Redesigning a minibinder against a WYL domain-containing protein

The surface that this binder covers includes one face of a target helix, set with alanines, lysines and a tryptophan, and an adjoining patch of aromatic, acidic and polar residues. The target is a WYL domain-containing protein from Lachnospiraceae, and its sequence here may be just one domain. The binder has 94 residues in three helices. Every structure and binding effect below is a computer prediction, not a measurement.

Target sequence: MRTLSIAEQRNSKLHSVAEARKKWEQAKYTQKIIRVKLLCKSSIKAKCEEYLNGEIVEEYEGGEFLYEMNVPENEHFWYGTILAFADQAIVIEPPDLVERICLNCNQTLKQYEEV

Starting binder sequence: GLARLSRQVDDLAIEILAELMRIRGDYDEAERYARESIEYLKDLIEEVKEKHDPDDPRTKAIVKLLRDGIRMGFEFLFELAQEARAERLRRARQ

Backbone model:
């Protein structure tokens, strides 16, 4: 890999570069980071490796595993990935995330109920 | 070296974000660029791992920066999809 960005940078407006730099620095340094622990069935191991930036911290007989990651609390992608795992993953920690998922699922069910 | 590469990765991430911000009003173009950028960053991770010592803390830091870029690219795609969905719902109510 050689010089990656010089040609790519020349098309950016100065204002938009300044805004992007601010957002990039916020993503790295200023967001609240939470530690998330998942109990996962073997079926989602490849998906965890593909879409999440954590690690398998323990494996059990039967193929279940514990997965840990440190993620910005307010980002949506890792959260949406967990929701997409459905019953193949259970959030163990933190308790606030468990509550958030339960609330989301309850609100989702209400969308399909008559009332 | 690895210090120069780290700076190049930072600059690349900033350029990708700047371009996404500039073109965000065109959902199809923004989605295409975000997806292409994600694949490009994945390719760079593989190149870095191939050309540098994977146990070197500096290599690991560069891979983490690239993965942070990918994570933000996916986050952008989720936000873009929500905006498109909201727009469709507004039109359907008219």
């Amino acid at each position: 890999m050689r010089t990656l960005s010089i040609a790519e940078q020349r098309n950016s407006k100065l204002h938009s570069v300044a805004e992007a730099r601010k957002k990039w620095e916020q993503a790295k340094y200023t967001q609240k980071i939470i530690r998330v622990k998942l109990l996962c069935k073997s079926s989602i191991k490849a998906k965890c490796e593909e879409y999440l930036n954590g690690e398998i911290v323990e494996e059990y007989e039967g193929g279940e595993f514990l997965y840990e990651m440190n993620v910005p609390e307010n980002e949506h992608f890792w959260y949406g990935t967990i929701l997409a795992f459905a019953d193949q993953a259970i959030v163990i920690e933190p308790p606030d995330l468990v509550e958030r998922i339960c609330l989301n699922c309850n609100q989702t069910l209400k969308q399909y109920e008559e009332v | 070296g690895l210090a120069r590469l780290s700076r190049q990765v930072d600059d690349l991430a900033i350029e990708i974000l700047a371009e996404l911000m500039r073109i965000r009003g065109d959902y199809d173009e923004a989605e295409r660029y975000a997806r292409e950028s994600i694949e490009y960053l994945k390719d760079l991770i593989e190149e870095v791992k191939e050309k540098h010592d994977p146990d070197d803390p500096r290599t690991k830091a560069i891979v983490k920066l690239l993965r942070d870029g990918i994570r933000m690219g996916f986050e952008f795609l989720f936000e873009l999809a929500q905006e498109a969905r909201a727009e469709r719902l507004r039109r359907a109510r008219q």

At the start, binder helices 1 and 3 meet around the target's Trp24. Helix 3 also reaches the target's Tyr51, Asn53, His76 and Phe77, while helix 2 contributes a salt bridge to the target's Glu50. Each design makes replacements in the baseline, the best binder so far, and is compared with it.

Design 1. Changing Asp10 to Pro and Leu65 to Arg brings a large predicted loss. Asp10, in helix 1, hydrogen-bonds to the target's Trp24 and forms a salt bridge with its Lys28; Leu65, in helix 3, only grazes those residues. The variant cannot be placed reliably on the target. Proline removes both polar links and tends to disrupt helices, while arginine could repel Lys28, so either replacement may be responsible. Neither is kept.

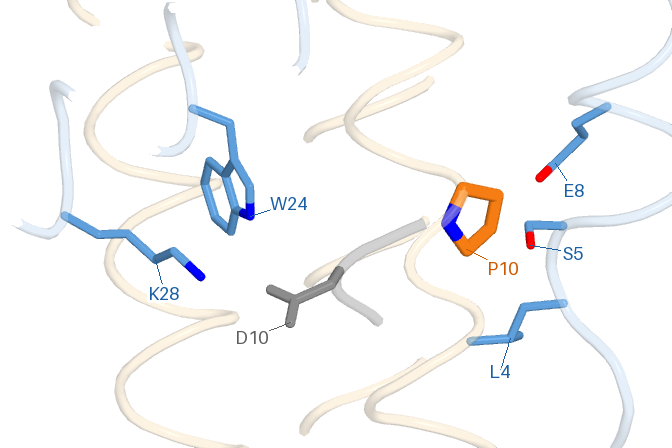
Asp10 to Pro, overlaid on the baseline pose near target Trp24 and Lys28, with the old side chain gray, the new one orange and target residues blue. Each close-up shows one of several predicted models, with close polar atoms joined by dashes; the text goes by what most predictions agree on, which may be fewer bonds.

Design 2. With Phe74 to Gln, predicted binding is essentially unchanged. The phenylalanine, in helix 3, rests against the target's Tyr51 and Phe77. Glutamine keeps the Phe77 contact, gives up Tyr51 and hydrogen-bonds to the target's Asn53. Aromatic packing and a polar bond appear to trade evenly here, and the baseline stays.

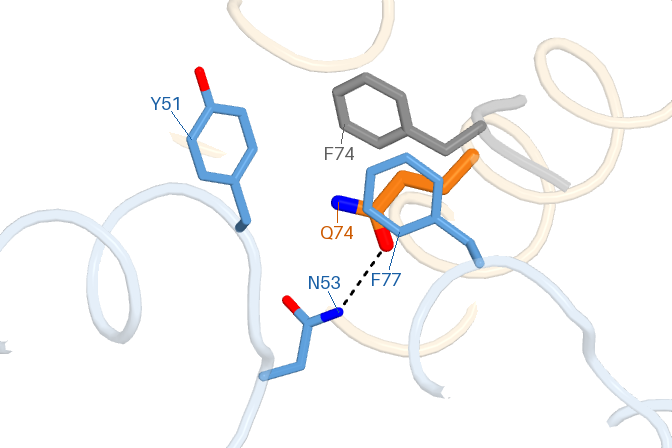
Phe74 to Gln beside target Tyr51, Asn53 and Phe77.

Design 3. Asp10 to Ser together with Ala18 to Glu produces a large predicted loss. In the baseline, Ala18 of helix 1 lies against the target's Val17 and hydrogen-bonds through its backbone to Ser16. The variant has no dependable pose. Serine cannot reproduce the salt bridge from Asp10 to the target's Lys28, and glutamate may crowd the space that alanine occupies. The two effects cannot be separated, and both replacements are dropped.

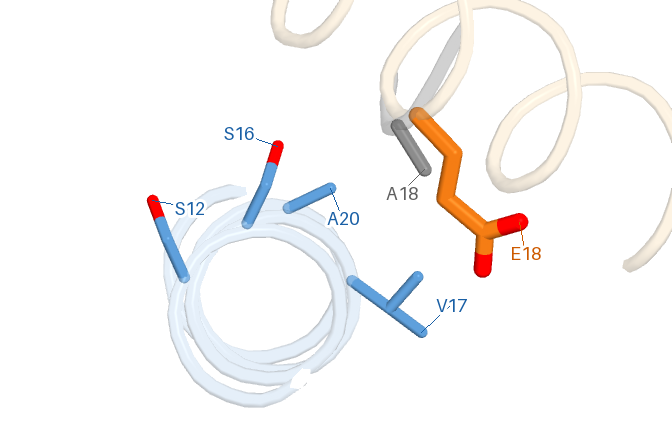
Ala18 to Glu with target Ser12, Ser16, Val17 and Ala20.

Design 4. Glu15 to Ile and Leu44 to Phe leave predicted binding about where it was. These positions, in helices 1 and 2, make no lasting contact with the target before or after. Elsewhere, the backbone of binder Arg67 gains a hydrogen bond to the target's Asn53, without evident benefit. The baseline is retained.

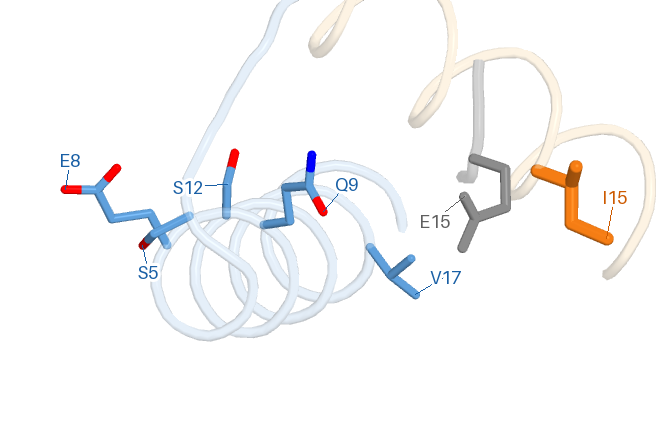
Glu15 to Ile, with target Glu8, Gln9, Ser12 and Val17 among the residues drawn.

Design 5. Phe78 to Tyr gives neither a predicted gain nor a loss. This helix 3 ring packs against the target's Phe77, and as tyrosine it touches His76 as well. The position seems to accommodate the hydroxyl, but a wider contact need not be a more favorable one. Phe78 remains for the next design.

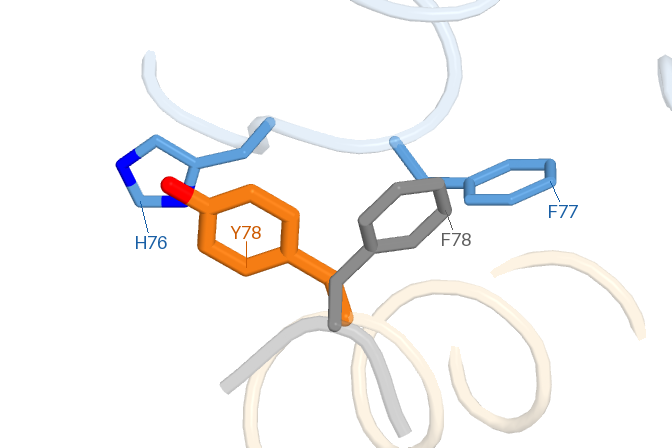
Phe78 to Tyr next to target His76 and Phe77.

Design 6. A large predicted loss follows Lys42 to Phe. The lysine pairs with the target's Glu50, providing helix 2's link to the target, and the variant no longer settles into a trustworthy pose. An uncharged ring is a poor partner for a carboxylate, which suggests that this site needs a positive or hydrogen-bonding side chain. Lys42 stays.

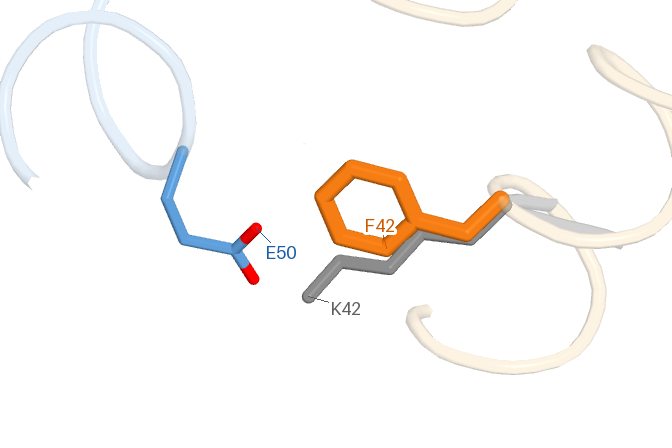
Lys42 to Phe, overlaid on the baseline pose beside target Glu50.

Design 7. Val48 to Glu results in a predicted loss. Val48, in helix 2, has no persistent target contact, yet the variant's placement becomes uncertain. The contacts do not explain this, although a new charge could disturb the packing of the binder's own helices. The valine is kept.

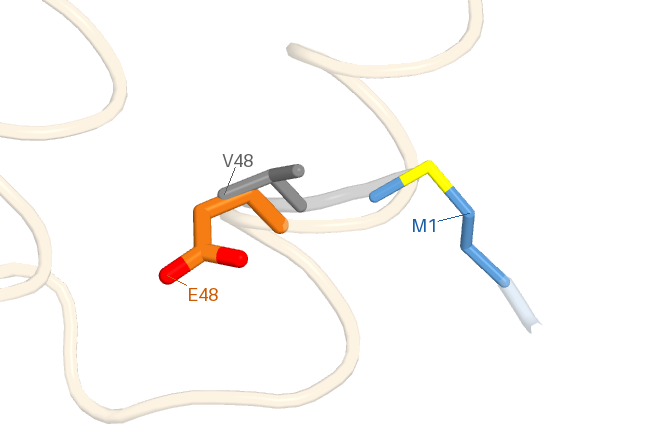
Val48 to Glu, overlaid on the baseline pose with target Met1.

Design 8. Arg85 to Tyr yields a predicted gain. Neither side chain, late in helix 3, has a steady contact with the target. Farther back along that helix, Arg67 now packs against the target's Glu55. The effect is presumably indirect, perhaps a change in how the helix sits, but the contacts give no clear cause. This design becomes the baseline.

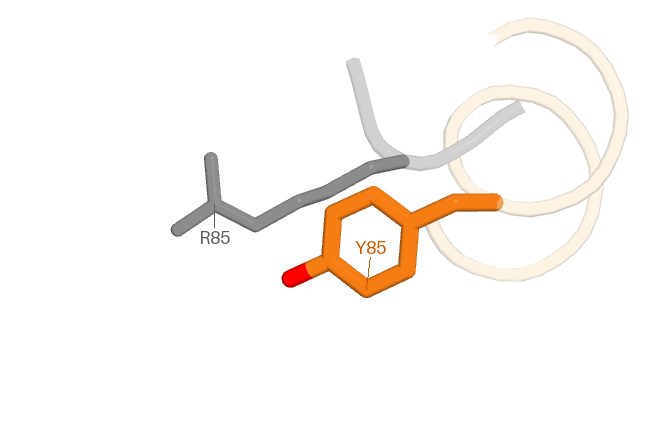
Arg85 to Tyr, with no target residue near enough to be drawn.

Design 9. For Arg67 to Leu, the outcome is a predicted loss. In this baseline the arginine, in helix 3, lies against the target's Asn53 and Glu55 and forms a salt bridge with the latter. Leucine preserves the packing and backbone hydrogen bond to Asn53 but loses Glu55. Binder Leu65 also comes away from the target's Lys28. A hydrophobic side chain may be ill suited to this polar patch, and Arg67 stays.

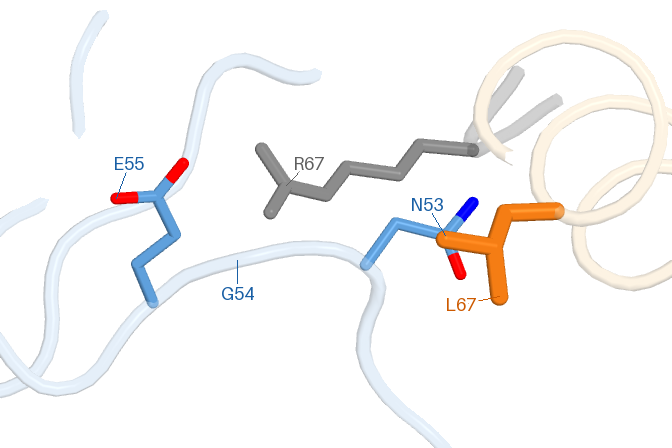
Arg67 to Leu beside target Asn53, Gly54 and Glu55.

Design 10. Leu17 to Phe leads to a predicted loss. From helix 1, leucine fits against the target's Ala20 and Trp24, whereas phenylalanine only brushes Ala20. Both are hydrophobic, so shape is the likely difference: the flat, rigid ring seems unable to settle where the branched chain does. The replacement is dropped.

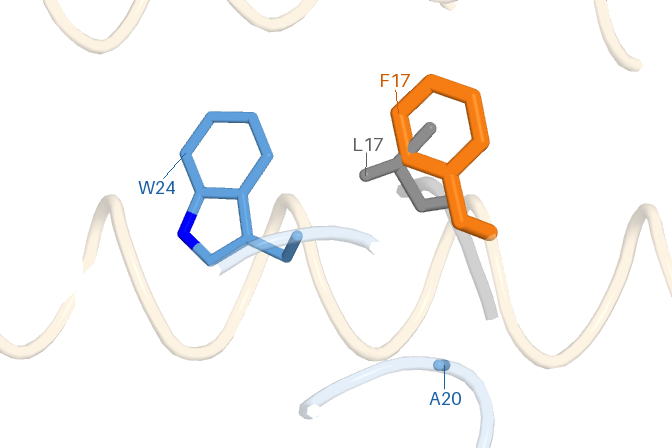
Leu17 to Phe with target Ala20 and Trp24.

Design 11. Combining Gly69 to Phe with Phe78 to Ser causes a large predicted loss. In helix 3, Gly69 lies just within reach of the target's Trp24, and Phe78 now contacts both His76 and Phe77. No convincing pose emerges for the variant. Added bulk near the tryptophan could obstruct binding, and serine is probably too small to stand in for the ring. Either could account for the result, and neither is carried forward.

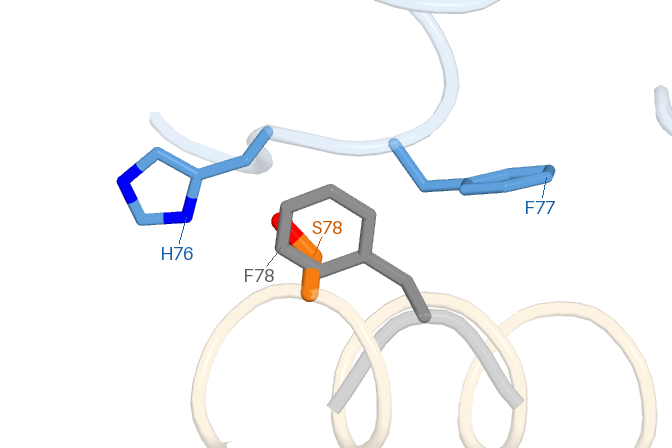
Phe78 to Ser next to target His76 and Phe77.

Design 12. Glu75 to Arg comes with a large predicted loss. The binder's Glu75, in helix 3, sits close to the target's own Glu75, so reversing its charge might seem helpful. However, it also hydrogen-bonds to the target's His76 side chain and to the backbone of His76 and Phe77. Arginine cannot accept hydrogen bonds as a carboxylate does, and the variant's pose is unreliable. Those bonds apparently outweigh the repulsion, and the glutamate stays.

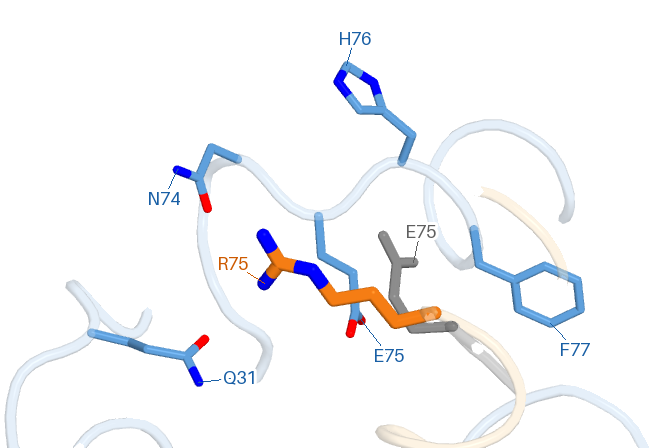
Binder Glu75 to Arg among target Asn74, Glu75, His76 and Phe77.

Design 13. Pairing Glu75 to Gln with Phe78 to Tyr gives a predicted loss. Glutamine removes the like-charge pairing, but of the three hydrogen bonds it keeps only the one to the target's His76 backbone. Tyr78 touches the same residues as Phe78, and binder Lys42 gains a bond to the backbone of target Glu49. Since Tyr78 alone was neutral on the starting binder, the thinner network at position 75 is the likelier cause. The baseline is unchanged.

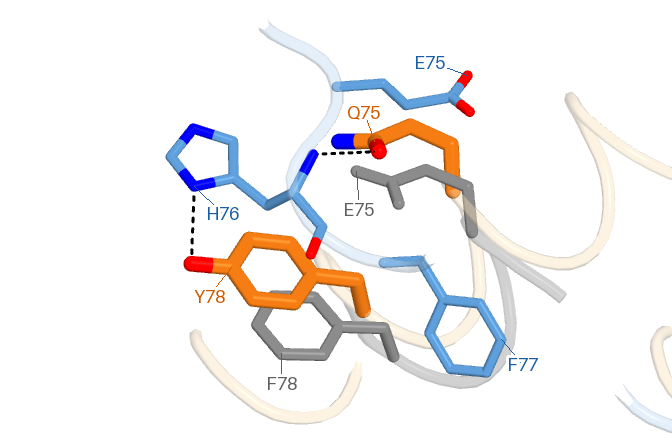
Binder Glu75 to Gln and Phe78 to Tyr with target Glu75, His76 and Phe77.

Design 14. Replacing Ala13 with Trp ends in a predicted loss. Both residues pack from helix 1 against the target's Trp24, so the much larger side chain finds no additional partner. The contacts show no clear cause, though the space may simply suit a methyl group better. Ala13 is retained.

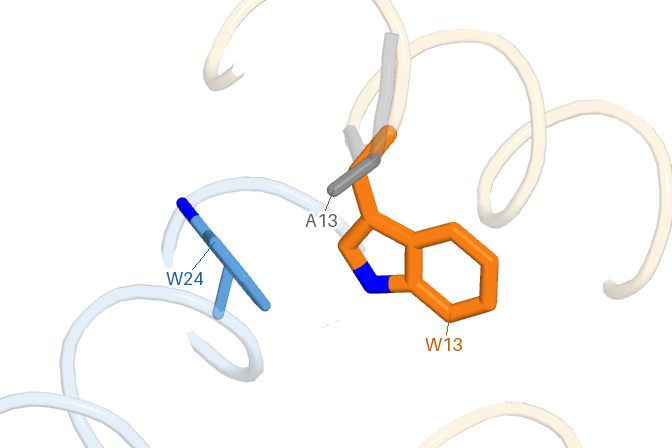
Ala13 to Trp against target Trp24.

Design 15. Arg67 to Glu makes little predicted difference. Glutamate keeps the contacts with the target's Asn53 but puts a like charge beside Glu55 in place of the salt bridge. Binder Leu65 and Arg71 lose their packing on target Lys28 and Asn53, respectively. The missing salt bridge alone therefore cannot explain design 9; polarity may matter more at position 67 than the sign of the charge. The baseline keeps arginine.

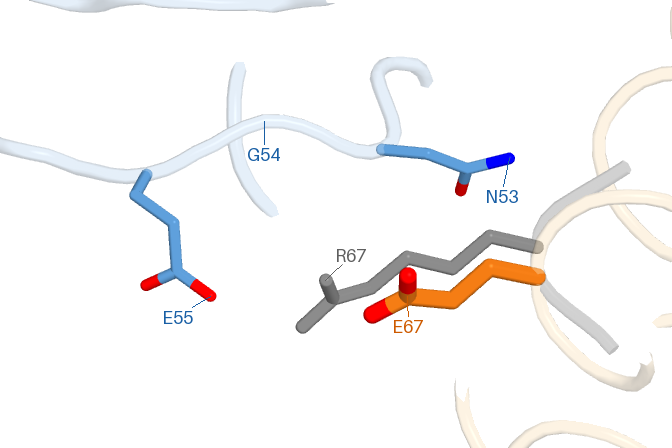
Arg67 to Glu beside target Asn53, Gly54 and Glu55.

Design 16. Asp68 to Gln with Phe78 to Tyr delivers a predicted gain. Asp68, in helix 3, simply packs on the target's Trp24. The longer, neutral glutamine also hydrogen-bonds to the Trp24 backbone and reaches Ala27 and Lys28. Tyr78 holds His76 but leaves Phe77. Elsewhere, binder Ile70 meets the target's Asn53, and Asp10 comes near the like-charged Glu25. Design 5 points to Gln68 as the likelier contributor, although it is never tested alone. Both replacements enter the baseline.

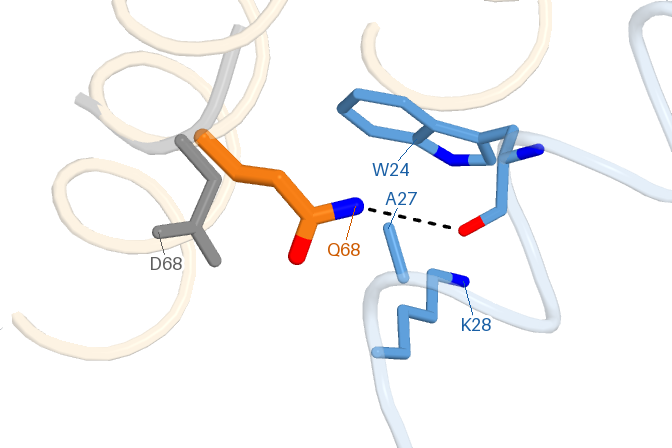
Asp68 to Gln with target Trp24, Ala27 and Lys28.

Design 17. Phe74 to Gln, made on this baseline, gives a predicted gain. As in design 2, glutamine retains the target's Phe77 and hydrogen-bonds to Asn53, but now it also bonds to the backbone of Tyr51. Binder Arg67 trades its hydrogen bond to Asn53 for one to the Gly54 backbone, and binder Glu39 approaches the like-charged Glu50. The intervening replacements may position Gln74 to use both ends of its amide, illustrating why a neutral replacement can merit retesting. It is kept.

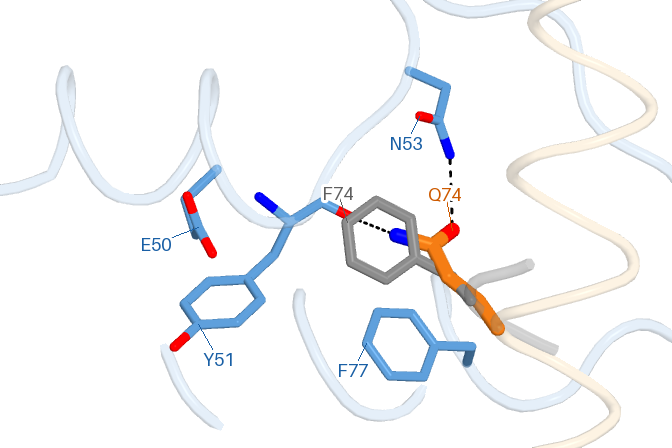
Phe74 to Gln among target Glu50, Tyr51, Asn53 and Phe77.

Design 17 is the best overall, carrying Asp68 to Gln, Phe74 to Gln, Phe78 to Tyr and Arg85 to Tyr. It shows a large predicted gain over the start, and its interface is modelled with confidence.

Final binder sequence: GLARLSRQVDDLAIEILAELMRIRGDYDEAERYARESIEYLKDLIEEVKEKHDPDDPRTKAIVKLLRQGIRMGQEFLYELAQEAYAERLRRARQ

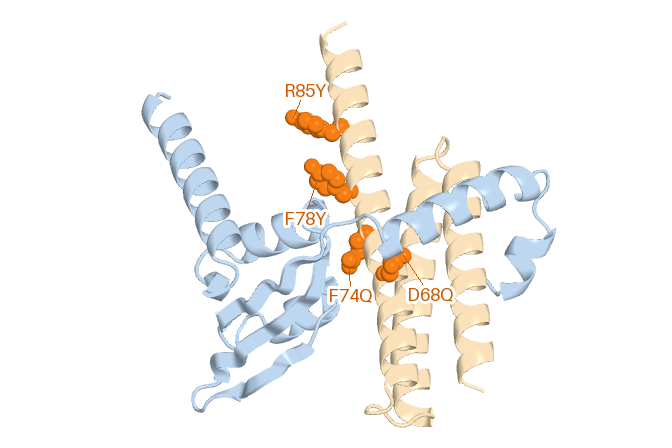
The final complex, with the target pale blue, the binder pale orange and side chains that differ from the start as orange spheres.

The predictions favor a close hydrophobic fit along the target helix from Val17 to Ala27, supplied by binder Ala13, Ile14, Leu17, Ala18, Met21 and Met72. Around it, they favor well-placed polar groups: binder Asp10 facing target Trp24 and Lys28, Lys42 facing Glu50, Gln68 reaching the Trp24 backbone, and Gln74 bridging Tyr51 and Asn53. Binder position 75 does best with a carboxylate for the target's His76 and Phe77, despite the neighboring negative charge. Position 67 appears to prefer a polar side chain, position 78 accepts either phenylalanine or tyrosine, and Tyr85 helps without a steady contact.

The predictions argue against large rings at binder positions 13, 17 and 42, leucine at 67, glutamate at 48 and removal of the acid at 75. Replacing Asp10, enlarging Ala18 or Gly69, putting arginine at 65 and shrinking residue 78 also call for caution, though these were tested only in pairs.